# Mutating an antibody Fv against FliT

The target is the flagellar protein FliT from a Burkholderiaceae bacterium.

Target sequence: MPVFEDASDPGAPILGQYREIESAAAVMLQAARAGDWARVARIEHAIRELATRLDGADPLRRLDPGQRRERLRIVRRLLSIDAEVRHLADPASLQLDRLFALPRAAGGPLAGAA

Starting Fv, numbered sequentially along each chain: VH: QVQLVQSGAEVKKPGSSVKVSCKASGGTSRIRVISWVRQAPGQGLEWMGWILFNLGIENYAQKFQGRVIITADESSNTAYMELNSLKSEDTAVYYCAKLHSSYDSDRDGYSVTVFHIWGQGTMVTVSS VL: DIVLTQTPLSLPVSLGDQASISCRSSQSLVNSNGNNSLHWYLQKPGQSPKLLIYKASDRYSGVPDRFSGSGSGTDFTLKISRVEAEDLGVYFCSQFLNPRHATFGAGTKLELK

Every structure and binding outcome described here is computed, not measured.

## Step 1: Heavy-chain S to F at position 29, I to Y at 31 and T to D at 113

With these mutations in CDR-H1 and CDR-H3, the design scores above the start and becomes the parent sequence. None of the old residues holds a steady contact. Heavy-chain D113 now forms a salt bridge with target R19, while Y31 grazes target Q17 and E20, and F29 makes no lasting contact. The new charge pair plausibly contributes, although heavy-chain R32 loses its own salt bridge to target E20.

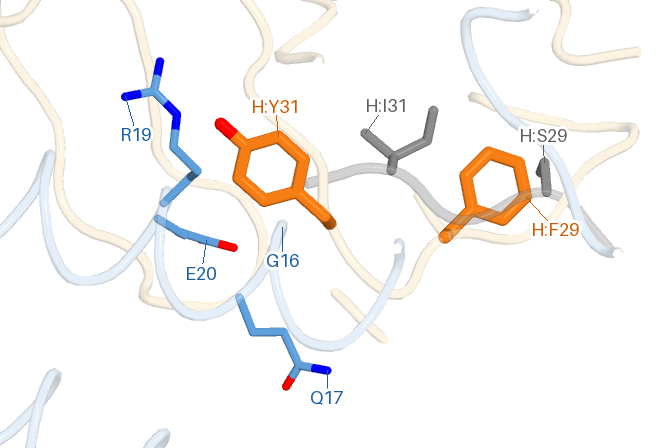
Heavy-chain positions 31 and 29 are overlaid near target G16, Q17, R19 and E20, with old side chains gray, new ones orange and target residues blue. These views use one predicted model apiece and draw its polar contacts as dashes; some don't hold up in repeat predictions, and the text doesn't count them.

## Step 2: Heavy-chain H to Y at position 100 and D to S at 113

After these CDR-H3 mutations, predicted binding is reduced. Heavy-chain Y100 keeps the histidine's contacts with target F4 and adds V3. Neutral S113, however, cannot sustain the salt bridge to target R19, and heavy-chain D108 loses another to target R69. The lost charge pairs seem to outweigh the extra packing.

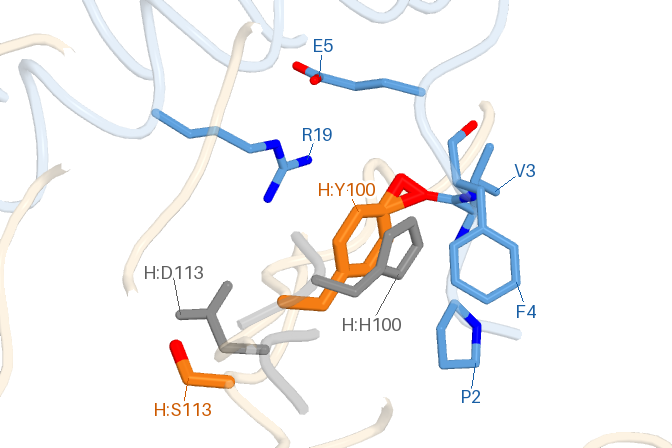
Heavy-chain H to Y at 100 and D to S at 113 appear with target V3, F4 and R19.

## Step 3: Heavy-chain H to S at position 116, light-chain N to E at 33 and P to D at 99

Across these three loop mutations, predicted binding is essentially unchanged, and the parent sequence stays. Heavy-chain S116 still rests against target F4. Light-chain D99 retains proline's contact with target A26 and gains a salt bridge to R77, but lies near acidic E22. Light-chain E33 likewise sits against target E70. The pose shifts, and attraction and repulsion may cancel.

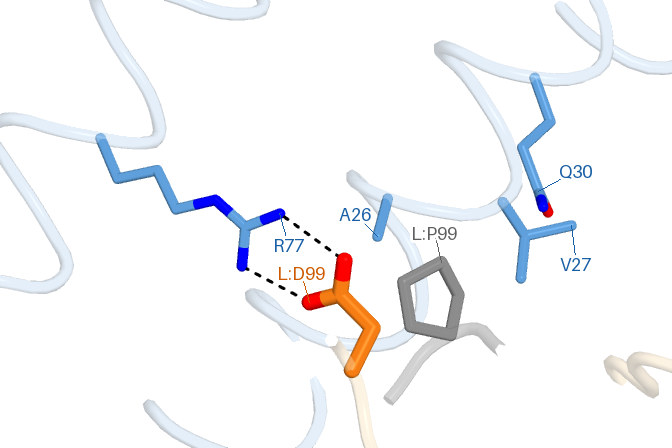
Light-chain P to D at 99 is shown with target A26, V27, Q30 and R77.

## Step 4: Heavy-chain N to R at position 54, S to E at 111 and D to E at 113

With these CDR-H2 and CDR-H3 mutations, the modelled interaction gets weaker. Both new glutamates form salt bridges with target R19, previously paired with heavy-chain D113. Meanwhile, heavy-chain R54 gives up asparagine's hydrogen bonds to target E20 and places a positive charge near target R53. A second acid at R19 apparently does not compensate.

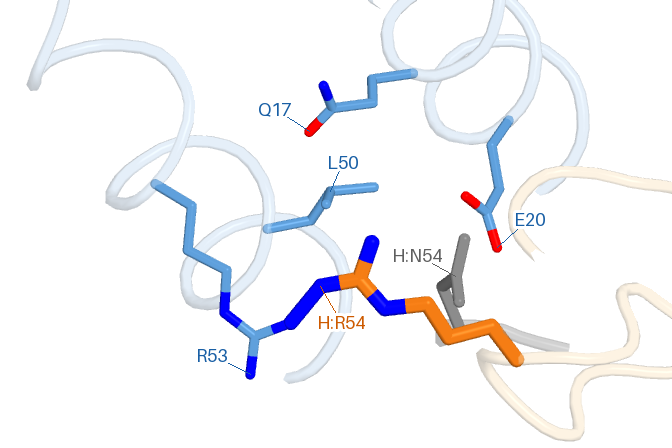
Heavy-chain N to R at 54 is drawn beside target E20, L50 and R53.

## Step 5: Heavy-chain Y to I at position 31, I to L at 57 and D to Y at 108

Carrying one mutation in each heavy-chain CDR, this variant scores far below the parent sequence. No reliable pose emerges, so only the old contacts are informative. Heavy-chain Y31 brushes target Q17 and E20, I57 packs against target I43 and A46, and D108 pairs with target R69. Altered hydrophobic shape and a lost charge could both matter.

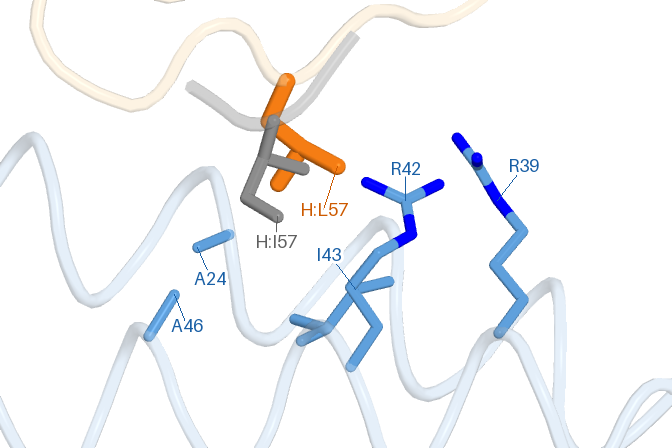
Heavy-chain I to L at 57 appears among target A24, R42, I43 and A46.

## Step 6: Heavy-chain D to Y at position 108, light-chain N to H at 98 and P to Y at 99

When these mutations enter CDR-H3 and CDR-L3, the modelled interface deteriorates. Heavy-chain Y108 trades the salt bridge to target R69 for glancing contact, and light-chain H98 loses asparagine's hydrogen bond to target S23. Light-chain Y99 lies against target E22 and S23, whereas proline meets A26. The added aromatic surface seems a poor exchange for two polar interactions.

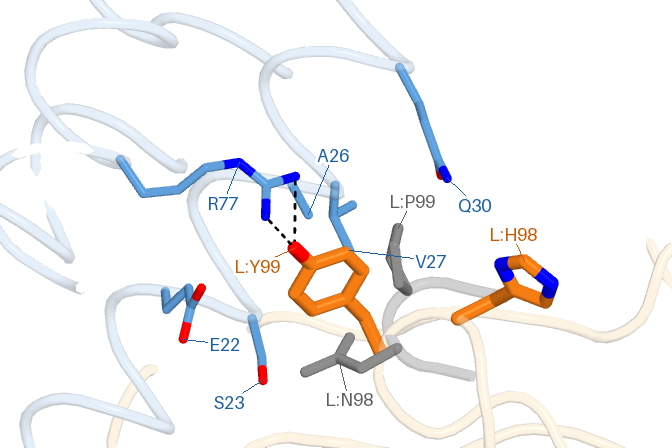
Light-chain P to Y at 99 and N to H at 98 are shown with target E22, S23 and A26.

## Step 7: Heavy-chain F to P at position 53, L to E at 55 and D to T at 113

These CDR-H2 and CDR-H3 mutations give a design that is far inferior by the score, with no dependable pose. In the parent sequence, the backbones of heavy-chain F53 and L55 hydrogen-bond to target E20, and L55 also nestles against target A46 and L50. Proline has no backbone NH to donate, glutamate brings negative charge toward E20, and threonine cannot form a salt bridge with target R19. Any of these could be costly.

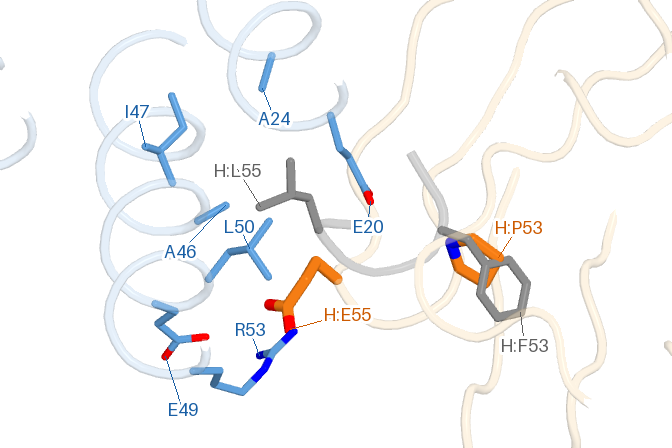
Heavy-chain L to E at 55 and F to P at 53 are overlaid near target E20, A46 and L50.

## Step 8: Heavy-chain R to S at position 30 and V to F at 114

With these mutations in CDR-H1 and CDR-H3, the modelled interface improves, and the variant becomes the parent sequence. Heavy-chain S30 hydrogen-bonds to target E5 and touches P13, whereas the arginine has no stable partner. Heavy-chain F114 packs against target F4, as valine does, and heavy-chain R32 gains a backbone hydrogen bond to target E20. The smaller serine may let CDR-H1 settle closer, although its effect is not isolated.

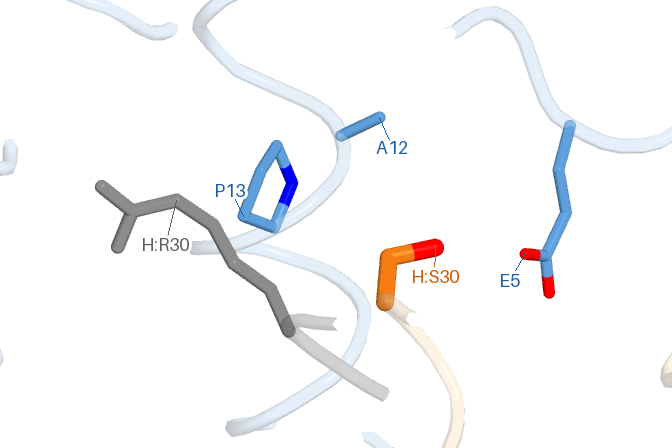
Heavy-chain R to S at 30 is overlaid beside target E5, A12 and P13.

## Step 9: Heavy-chain Y to Q at position 103 and G to S at 109

This pair of CDR-H3 mutations scores below the parent sequence. Heavy-chain Y103 hydrogen-bonds to the backbone of target G66 and packs against E70, but Q103 sits against target P13 instead. Heavy-chain S109 loses glycine's faint contact with target E70. The pose shifts and the salt bridge from heavy-chain D108 to target R69 disappears, suggesting that the tyrosine, the flexible glycine or both help position the loop.

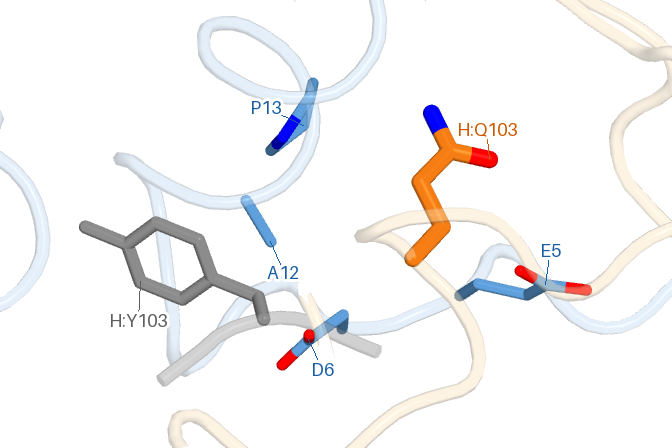
Heavy-chain Y to Q at 103 is overlaid near target E5, A12 and P13.

## Step 10: Heavy-chain L to I at position 52, light-chain N to S at 98 and R to N at 100

Following these CDR-H2 and CDR-L3 mutations, the modelled interaction gets stronger, and all three pass into the parent sequence. Heavy-chain I52 covers the same target residues as leucine: E20, S23 and A24. Neither old light-chain residue has a steady partner at this stage, but S98 now skims target S23 and N100 hydrogen-bonds to target Q30. That amide pairing is the most visible gain and may contribute.

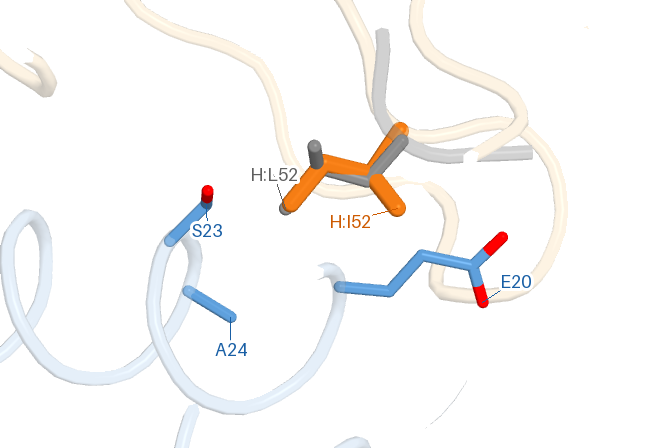
Heavy-chain L to I at 52 is drawn with target E20, S23 and A24.

## Step 11: Heavy-chain G to W at position 27, Y to R at 31 and D to W at 113

With these CDR-H1 and CDR-H3 mutations, predicted binding is greatly reduced, and the pose is uncertain. Heavy-chain G27 has no steady contact to lose. Heavy-chain Y31, however, now hydrogen-bonds to target R19 and S23 in the parent sequence and packs against R19 and E20. Replacing it with arginine while removing heavy-chain D113 takes two partners from target R19 and probably adds repulsion.

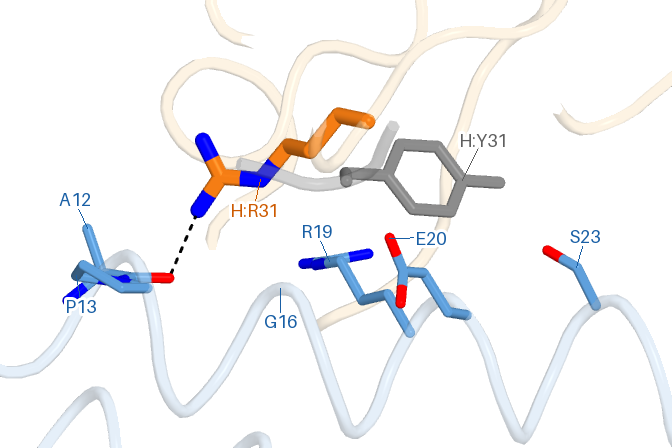
Heavy-chain Y to R at 31 appears with target R19, E20 and S23.

## Step 12: Heavy-chain I to Y at position 52, N to R at 54 and Y to H at 110

Under these CDR-H2 and CDR-H3 mutations, the modelled interface deteriorates sharply, leaving no trustworthy pose. Heavy-chain I52 lies against the target helix at E20, S23 and A24, where tyrosine may be too bulky. Arginine again displaces the asparagine that hydrogen-bonds to target E20. Heavy-chain Y110 only brushes target E70 and R73, so its contacts explain little.

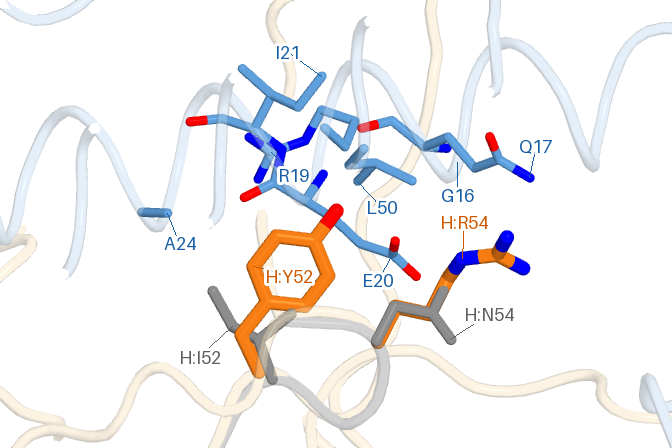
Heavy-chain I to Y at 52 and N to R at 54 are overlaid near target R19, E20 and A24.

## Step 13: Heavy-chain R to H at position 32, N to R at 54 and N to D at 59

The variant with these CDR-H1 and CDR-H2 mutations scores far below the parent sequence. It adopts a different pose, in which heavy-chain H32 has no steady partner, R54 pairs with target E44 near R48 and R86, and D59 pairs with target R71. The old residues' hydrogen bonds to target E20 and Q30 are gone, as is packing against V27. Salt bridges elsewhere do not appear to replace that network.

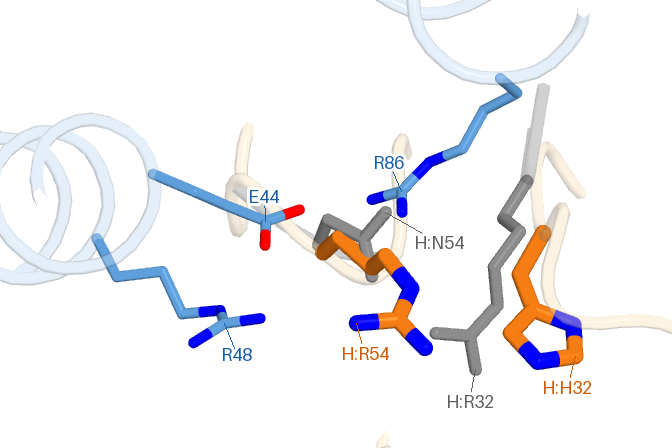
Heavy-chain N to R at 54 and R to H at 32 are overlaid with target E44, R48 and R86.

## Step 14: Heavy-chain T to D at position 28, Y to S at 31 and Y to R at 110

After these CDR-H1 and CDR-H3 mutations, the modelled interaction gets much weaker. Heavy-chain positions 28 and 110 make only marginal contacts, near target E5 and E70 respectively. The clearest difference is at heavy-chain 31: serine merely grazes target Q17 and E20, losing tyrosine's packing and its hydrogen bonds to R19 and S23. Heavy-chain S101 also releases target R19. A hydroxyl without the ring's reach seems insufficient.

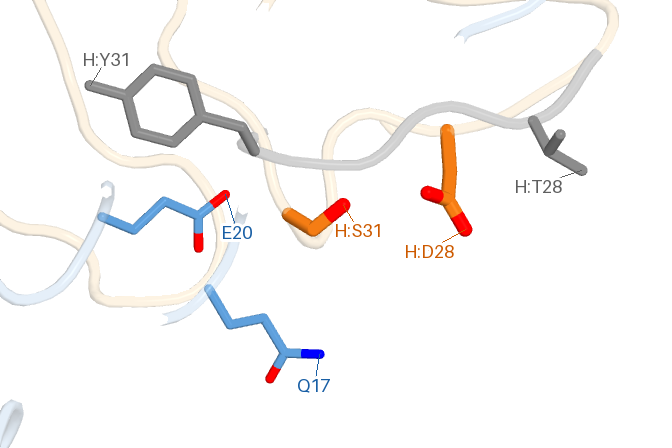
Heavy-chain Y to S at 31 and T to D at 28 are overlaid near target Q17 and E20.

## Step 15: Heavy-chain G to M at position 27, R to E at 32 and D to W at 113

Together, these CDR-H1 and CDR-H3 mutations make the design markedly inferior by the score. The Fv takes another pose, with heavy-chain W113 against target L79 and no lasting contacts from M27 or E32. Both the salt bridge to target R19 and the backbone hydrogen bond from heavy-chain 32 to target E20 vanish. An acid so close to E20 may also disfavor the original site.

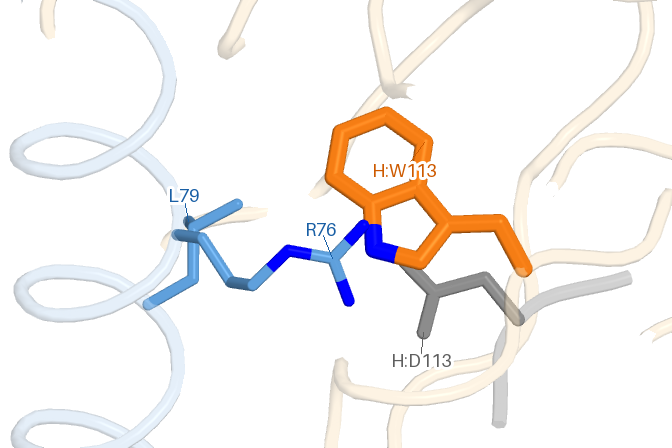
Heavy-chain D to W at 113 is overlaid with target R76 and L79.

## Step 16: Heavy-chain I to Y at position 52 and N to H at 59

With both mutations in CDR-H2, predicted binding is steeply reduced, and no convincing pose is found. Heavy-chain N59 normally packs against target V27 and hydrogen-bonds to Q30, an arrangement histidine may not reproduce. The mutation at heavy-chain 52 is shared with step 12, which supports, without proving, the idea that a ring crowds target S23 and A24.

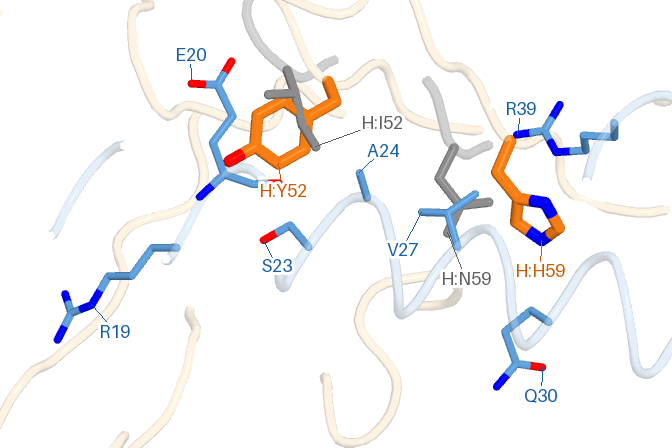
Heavy-chain I to Y at 52 and N to H at 59 appear with target S23, A24, V27 and Q30.

## Step 17: Heavy-chain Y to K at position 31, Y to S at 110 and D to H at 113

Bearing these CDR-H1 and CDR-H3 mutations, the design scores far below the parent sequence and cannot be placed reliably. Heavy-chain Y110 has little contact to lose. As in step 11, however, target R19 is deprived of both heavy-chain Y31 and D113, and lysine probably brings an unfavorable positive charge close to it.

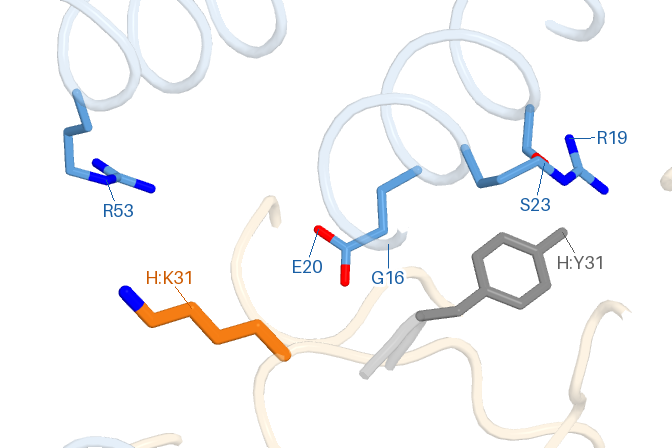
Heavy-chain Y to K at 31 is overlaid near target R19, E20 and S23.

## The resulting design

The best design comes from step 10 and retains the mutations of steps 1 and 8. It scores far above the start, and its interface is predicted with confidence.

Final sequence: VH: QVQLVQSGAEVKKPGSSVKVSCKASGGTFSYRVISWVRQAPGQGLEWMGWIIFNLGIENYAQKFQGRVIITADESSNTAYMELNSLKSEDTAVYYCAKLHSSYDSDRDGYSVDFFHIWGQGTMVTVSS VL: DIVLTQTPLSLPVSLGDQASISCRSSQSLVNSNGNNSLHWYLQKPGQSPKLLIYKASDRYSGVPDRFSGSGSGTDFTLKISRVEAEDLGVYFCSQFLSPNHATFGAGTKLELK

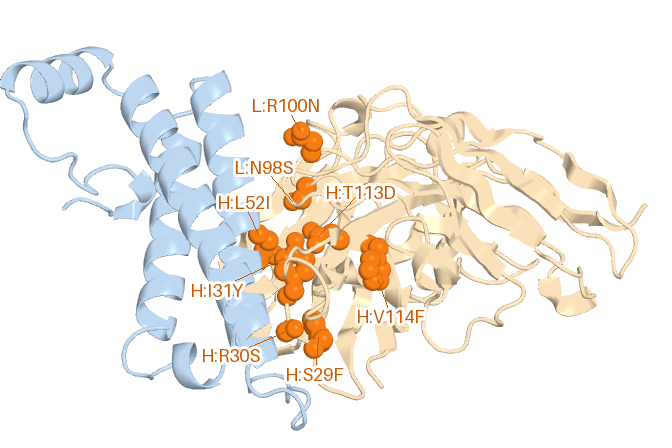
The final complex shows the target in pale blue, the Fv in pale orange and side chains that differ from the start as orange spheres.

## What FliT wants from a binder

The predictions favor an interface centered on the target helix from R19 to Q30, although every step combines mutations, so individual preferences remain inferences. Target R19 is best served by aspartate at heavy-chain 113, with hydrogen bonds from heavy-chain Y31 and S101. Target E20 takes hydrogen bonds from heavy-chain N54 and the backbone of heavy-chain R32.

Beside this polar core, the models favor aliphatic side chains at heavy-chain 52, 55 and 57 against target A24, I43, A46 and L50, with heavy-chain W50 over target S23 and V27. Asparagines at heavy-chain 59 and light-chain 100 suit target Q30. At the edges, a small residue at heavy-chain 30 fits near target E5, and heavy-chain Y103 reaches target G66, Q67 and E70.

On the heavy chain, the predictions argue against removing the acid at 113, putting a small or basic residue at 31, or introducing tyrosine at 52 or arginine at 54. Extra salt bridges bring no predicted gain when they come with nearby like charges or lost hydrogen bonds.